# Side-chain swaps in a minibinder against PCu(A)C

The target is the copper chaperone PCu(A)C from Tranquillimonas rosea.

Target sequence: MKRIIALAAALLLPMAATAQDGDHVSESNGVRVMHAWTHATDTDSARVYFEIENGSDQIVSLQALDASVGIDVALKAAPLDANSSEPVGLPELPIAPNNTATLEPEGMFMQITGLDEPLSAGDRFEMQVEILPFEPLTLEVAIEEKDAAGHSHADHTQ

Starting binder sequence: SKFKSFKSKNILALVLDNGYFIIVTKDDNGKLVIIHKKVGEDESKEYDSLDDVEKNDPEAYAVLKDHIKELEELR

Co-folded model of the target and the binder:
Amino acid sequence: MKRIIALAAALLLPMAATAQDGDHVSESNGVRVMHAWTHATDTDSARVYFEIENGSDQIVSLQALDASVGIDVALKAAPLDANSSEPVGLPELPIAPNNTATLEPEGMFMQITGLDEPLSAGDRFEMQVEILPFEPLTLEVAIEEKDAAGHSHADHTQ
Amino acid sequence: SKFKSFKSKNILALVLDNGYFIIVTKDDNGKLVIIHKKVGEDESKEYDSLDDVEKNDPEAYAVLKDHIKELEELR
Repeated sequence: MKRIIALAAALLLPMAATAQDGDHVSESNGVRVMHAWTHATDTDSARVYFEIENGSDQIVSLQALDASVGIDVALKAAPLDANSSEPVGLPELPIAPNNTATLEPEGMFMQITGLDEPLSAGDRFEMQVEILPFEPLTLEVAIEEKDAAGHSHADHTQ
Repeated sequence: SKFKSFKSKNILALVLDNGYFIIVTKDDNGKLVIIHKKVGEDESKEYDSLDDVEKNDPEAYAVLKDHIKELEELR
């Protein structure tokens, strides 16, 4: 006769200890965006990189969302054929439940155009992305040095 | 022309000349999640293996068969 009483207080530590607004994690409806960053630039365009984890039970569609009049955002992907060149517009990125996508310099990224001020290393800004069918998610984007390989928290470890 | 994006973990994206794209990821069990969809449309075709694509979506299969090494490298 076996009666197993699992008494474990399932200690799902609420992510409250790690749920920090604005630095490197944004979360809504089980969808998490982490490590959003871009290079400093004096030009009118920038490429934003981040990780996005779909912890929901639905397919989520990541899409670009324009920032304001005159500042456009597009989801882009680098071409497989390096000799051609221009990134290709991707209208959406479907992400299955419990999957993670990484936007990174040699892969996919959000392309901002029409910036009206330089992006200075050490500063931050907010942007939004669509994560359909949920409401848009606001990201805090860290601005790294022009030659950075990743987010500033990684800079000290190289 | 086709393109792909790898990250160190889990996605292959191919954008096709005909207005379609194919996204391949893996679920928690390591099973493929293959999505074939036209730009601007809500409906997508979803498959869980290359065999399923071969049977039910010859157009997507014709593209994916040229990328089997990349599919095998997905995490």

All structures and binding changes described here are computational predictions, not experimental observations.

## Step 1. Arginine in place of Glu41

Arginine in place of the binder's Glu41 is predicted to be neutral. This loop residue only grazes the target's Glu92, before and after the swap. Reversing a charge near a carboxylate could turn repulsion into attraction, but no salt bridge appears. Although the pose shifts and binder Ile11 meets target Ala101, the starting design remains the baseline.

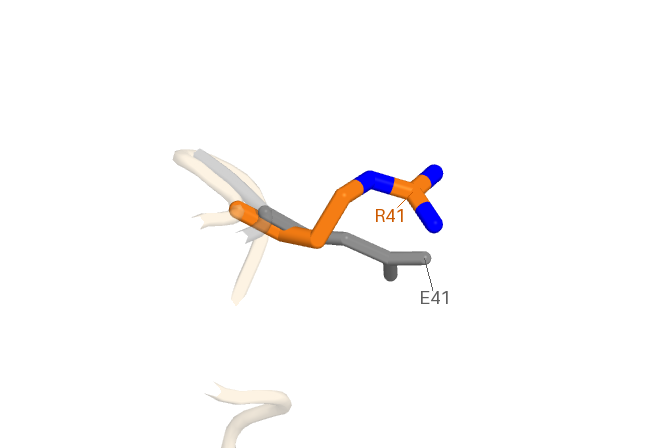
Arginine in place of Glu41, with the old binder laid onto the new pose, the old side chain gray and the new one orange; target residues, blue in close-ups, are too distant to appear here. Throughout, dashed lines are the polar contacts of just the one model drawn; the text counts only contacts that most of the models share.

## Step 2. Serine in place of Thr25

With serine in place of Thr25, predicted affinity increases, and the variant becomes the baseline. Threonine, on the binder's third strand, only brushes target Asn99, whereas serine hydrogen-bonds to it. The pose also shifts: binder Lys4 reaches target Val88, binder Lys9 forms a salt bridge with target Glu104, and binder Phe21 leaves target Pro91. Serine keeps the hydroxyl but lacks threonine's methyl group, which may let the strand settle differently.

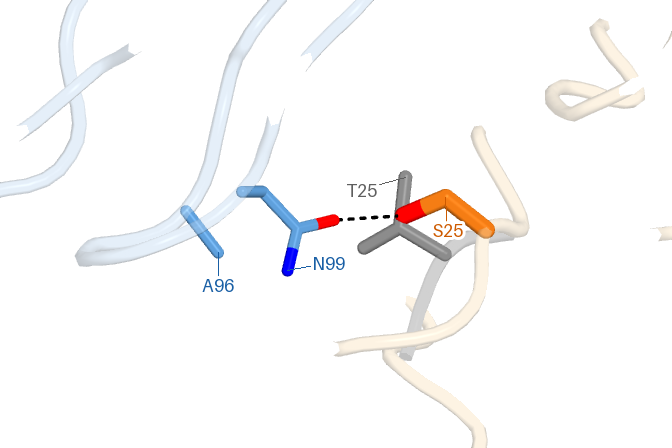
Serine in place of Thr25, shown with target Ala96 and Asn99.

## Step 3. Asparagine in place of Ile35

Asparagine in place of Ile35 scores below the baseline and is dropped. Isoleucine, on the binder's fourth strand, rests against target Pro94. The variant cannot be placed reliably on the target, so its contacts are unknown. A polar amide is plausibly a poor substitute for hydrocarbon beside a proline ring.

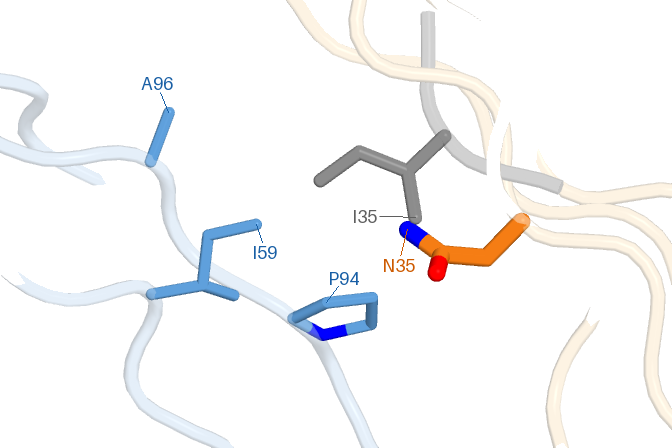
Asparagine in place of Ile35, shown with target Ile59, Pro94 and Ala96.

## Step 4. Threonine in place of Phe6

Computed binding goes down with threonine in place of Phe6, and phenylalanine stays. From the binder's first strand, the aromatic ring spans target Ala77 and Leu90, while threonine reaches only Ala77. Binder Lys4 and Lys9 also lose their respective target partners, Val88 and Glu104. A short, polar side chain probably covers too little of this nonpolar patch to steady the surrounding segment.

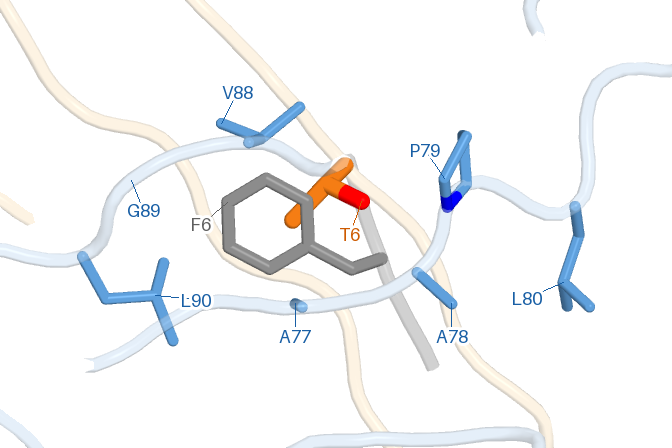
Threonine in place of Phe6, with target residues including Ala77, Leu80, Val88 and Leu90.

## Step 5. Phenylalanine in place of Glu70

Phenylalanine in place of Glu70 is predicted to be deleterious and is not kept. Glutamate, on the binder's second helix, makes glancing contact with target Leu80. An aromatic ring could suit a leucine, but this one finds no stable partner on the target. The salt bridge from binder Lys9 to target Glu104 also disappears, an indirect change that the local contacts do not explain.

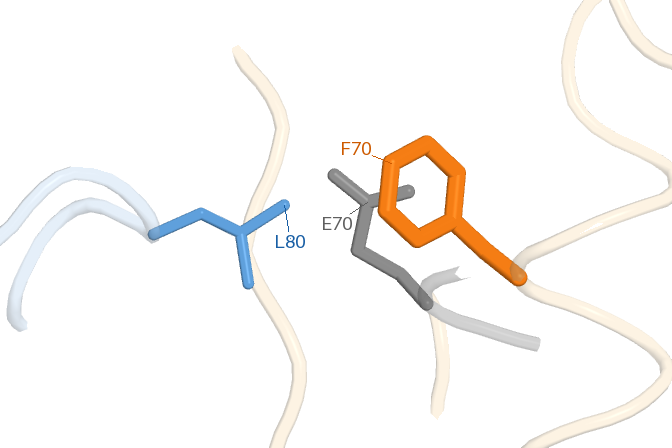
Phenylalanine in place of Glu70, shown with target Leu80.

## Step 6. Leucine in place of Ser5

Leucine in place of Ser5 scores about level with the baseline, which stands. Both residues lie against target Leu80 and share a backbone-to-backbone hydrogen bond with it, an interaction that needs no particular side chain. Binder Phe21 regains target Pro91, while binder Lys4 and Phe6 part from target Val88 and Leu90, respectively. The salt bridge of binder Lys9 goes too, so its loss need not bring a net penalty.

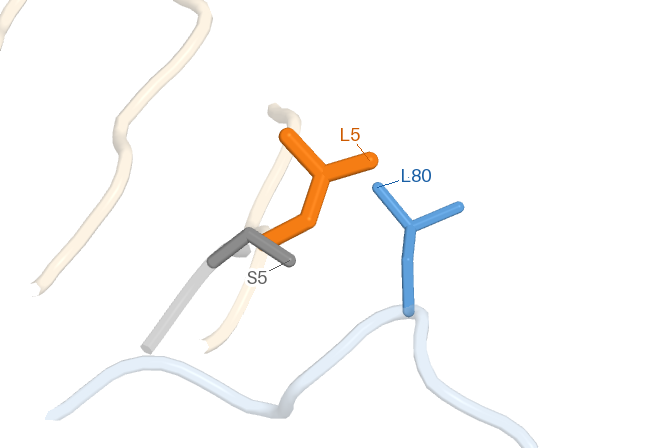
Leucine in place of Ser5, shown with target Leu80.

## Step 7. Leucine in place of Phe21

Predicted affinity increases greatly with leucine in place of Phe21, giving a new baseline. On the binder's third strand, leucine touches the same target residues as phenylalanine, Glu92 and Pro94. The gains lie elsewhere: binder Val15, Lys37 and Glu70 now meet target Pro91, Pro94 and Leu80, respectively. The smaller side chain may preserve nonpolar contact while letting the rest of the binder approach more closely.

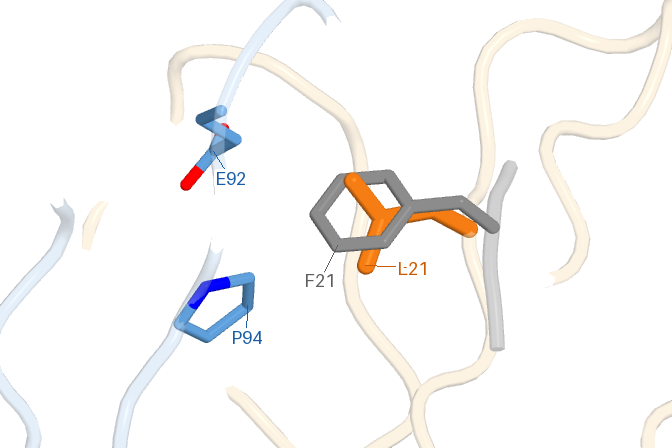
Leucine in place of Phe21, shown with target Glu92 and Pro94.

## Step 8. Methionine in place of Lys26

Methionine in place of Lys26 leaves computed binding essentially unchanged, and lysine is retained. Either residue, on the binder's third strand, merely skims target Asn99. With so little contact, the positive charge appears to matter little.

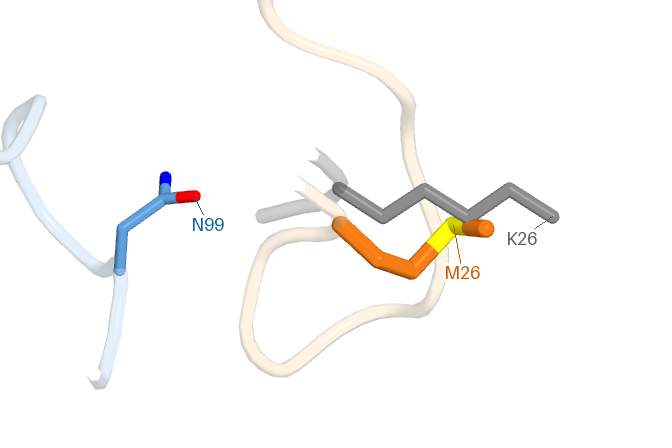
Methionine in place of Lys26, shown with target Asn99.

## Step 9. Threonine in place of Ser25

Threonine in place of Ser25, a return to the starting residue, scores below the baseline, so serine stays. This time both residues hydrogen-bond to target Asn99, so that bond alone cannot account for serine's advantage in the two comparisons. Threonine's branching methyl may impose a steric or conformational cost, though the contacts do not reveal one.

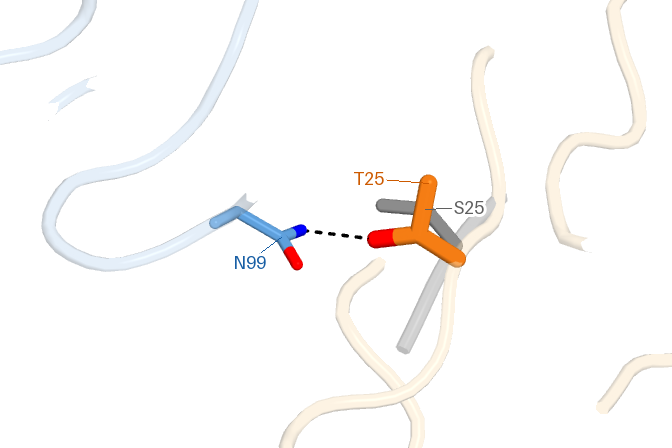
Threonine in place of Ser25, shown with target Asn99.

## Step 10. Valine in place of Ile23

Valine in place of Ile23 is predicted to be neutral and is not adopted. Both side chains reach from the binder's third strand to target Leu93 and Pro94. Both are also nonpolar, beta-branched and well suited to a strand, and isoleucine's extra carbon seems dispensable.

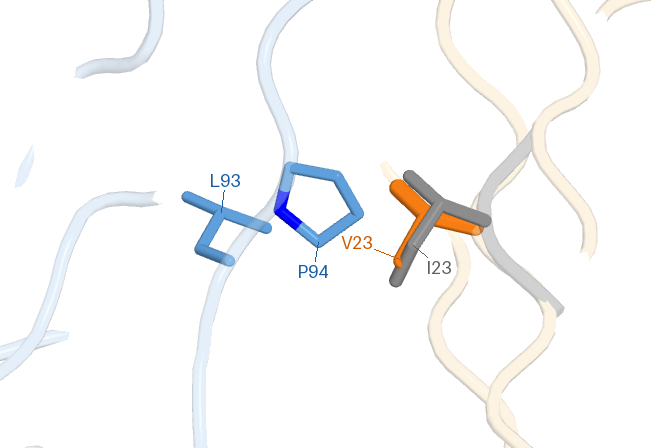
Valine in place of Ile23, shown with target Leu93 and Pro94.

## Step 11. Methionine in place of Phe6

With methionine in place of Phe6, predicted affinity holds steady, and the baseline is unchanged. Phenylalanine here contacts target Ala77 and Met108, whereas methionine lies along Ala77, Val88 and Leu90. Binder Ser8 gains contact with target Gly107, and binder Asn10 loses its hydrogen bond to the backbone of target Thr100. Taken with the threonine swap, this suggests that the position needs nonpolar reach more than aromaticity.

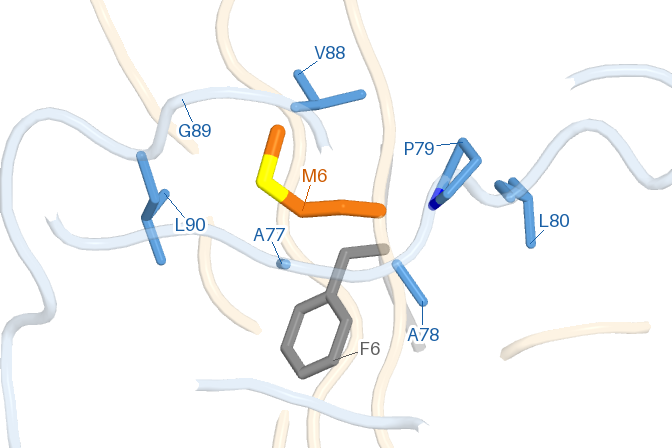
Methionine in place of Phe6, with target residues including Ala77, Val88 and Leu90.

## Step 12. Histidine in place of Lys37

Computed binding goes down with histidine in place of Lys37, and the swap is discarded. Lysine, on the binder's fourth strand, lies against target Glu92 and Pro94 and forms a salt bridge with the glutamate. Histidine keeps both neighbors but, being mostly uncharged, offers a hydrogen bond instead. The missing charge pairing is a likely cost. Contacts also change elsewhere: binder Leu21 trades target Pro94 for Pro91, binder Val15 loses that same Pro91, and binder Asn10 loses its bond to target Thr100.

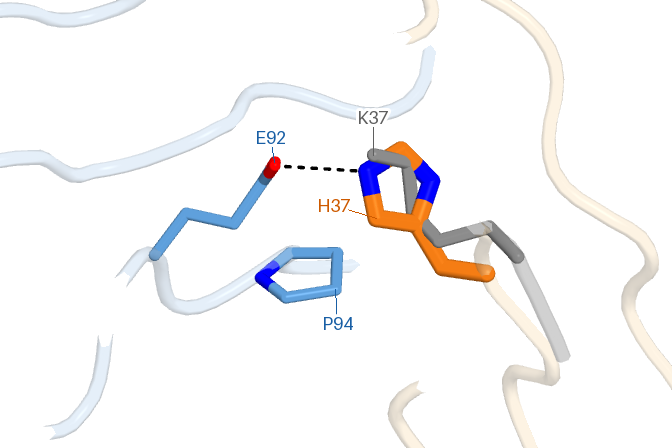
Histidine in place of Lys37, shown with target Glu92 and Pro94.

## Step 13. Isoleucine in place of Glu46

Isoleucine in place of Glu46 scores on a par with the baseline and is not carried forward. Both residues touch target Ile59 from the binder's fifth strand. Glutamate's methylene groups may already supply what this contact can use, leaving little to gain from a fully nonpolar side chain.

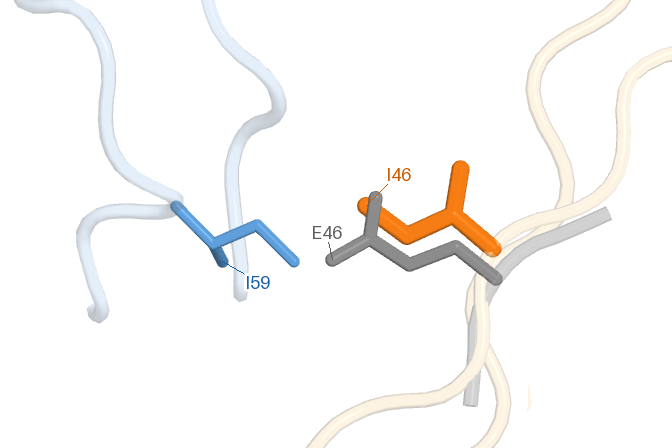
Isoleucine in place of Glu46, shown with target Ile59.

## Step 14. Tyrosine in place of Asp27

Tyrosine in place of Asp27 is predicted to be beneficial and joins the baseline. Aspartate, on the binder's third strand, scarcely reaches target Asn98 and Asn99. Tyrosine lies against both and hydrogen-bonds to the backbone of target Pro97. Its advantage probably comes from combining a broad ring, which can cover flat amide groups, with a hydroxyl on a long reach.

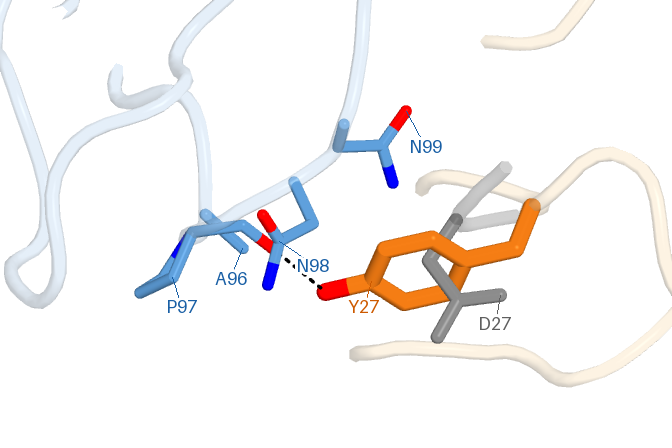
Tyrosine in place of Asp27, shown with target Ala96, Pro97, Asn98 and Asn99.

## Step 15. Glutamate in place of Val39

Predicted affinity decreases sharply with glutamate in place of Val39, so valine stays. In its binder loop, valine sits against target Pro91, while glutamate holds no lasting contact. The pose shifts, and binder Ser5 and Ile23 lose their packing against target Leu80 and Leu93, respectively. The salt bridge of binder Lys9 also breaks. A carboxylate is probably ill suited to the proline ring and may be repelled by the adjacent target Glu92.

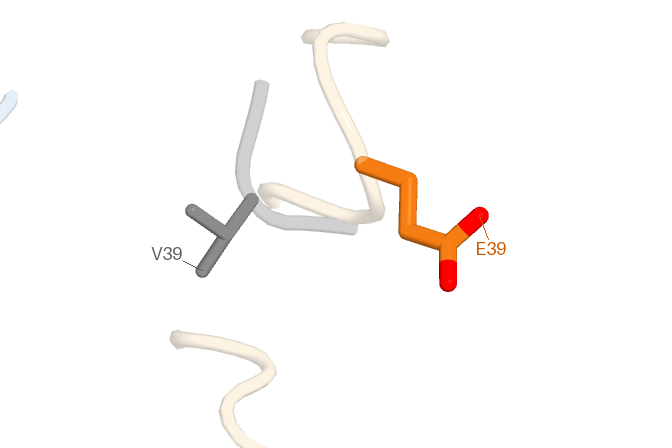
Glutamate in place of Val39, with the old binder laid onto the new pose and no target residue near enough to draw.

## Step 16. Aspartate in place of Asn29

Aspartate in place of Asn29 makes no appreciable difference to computed binding, and the baseline stands. Neither residue in this binder loop engages the target consistently, which probably explains why the added charge is tolerated.

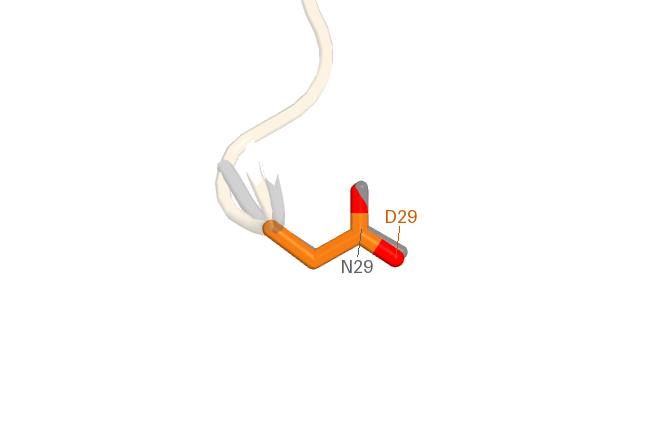
Aspartate in place of Asn29, with no target residue near enough to draw.

## The resulting design

The best design is the one from step 14, which scores far above the start and has a confidently predicted interface. It carries leucine in place of Phe21, serine in place of Thr25 and tyrosine in place of Asp27.

Final binder sequence: SKFKSFKSKNILALVLDNGYLIIVSKYDNGKLVIIHKKVGEDESKEYDSLDDVEKNDPEAYAVLKDHIKELEELR

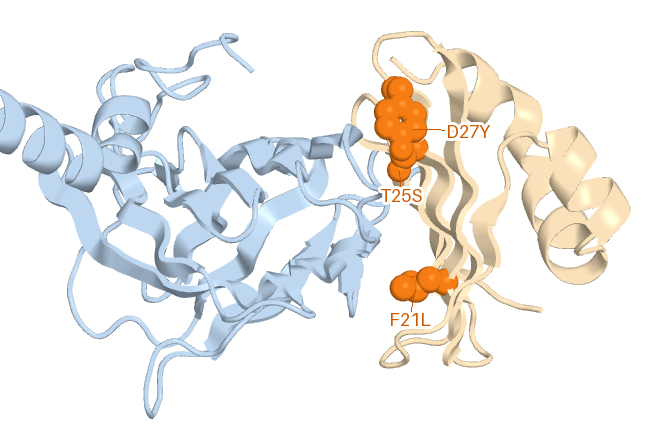
The whole final complex, with the target pale blue, the binder pale orange and the side chains that differ from the start as orange spheres.

## What this target wants from a binder

The predictions favor moderately sized nonpolar side chains along the target stretch from Pro91 to Pro94. On the binder, that means leucine rather than phenylalanine at 21, isoleucine or valine at 23, isoleucine at 35 and valine at 39. Target Glu92, within that stretch, is better matched by lysine than by histidine at binder position 37.

On the target patch around Ala77 and Leu90, the predictions favor a large nonpolar residue, phenylalanine or methionine, at binder position 6. Next door, position 5 pairs its backbone with target Leu80 and accepts serine or leucine. Near target Pro97 to Asn99, the preferred binder residues are tyrosine at 27 and serine at 25, although serine's hydrogen bond is not among the final design's predicted contacts.

The swaps to avoid put polar groups on the nonpolar contacts: threonine at binder position 6, asparagine at 35 and above all glutamate at 39. Added hydrophobicity is no general remedy, since it is predicted to be neutral at binder positions 5, 26 and 46, and deleterious as phenylalanine at 70.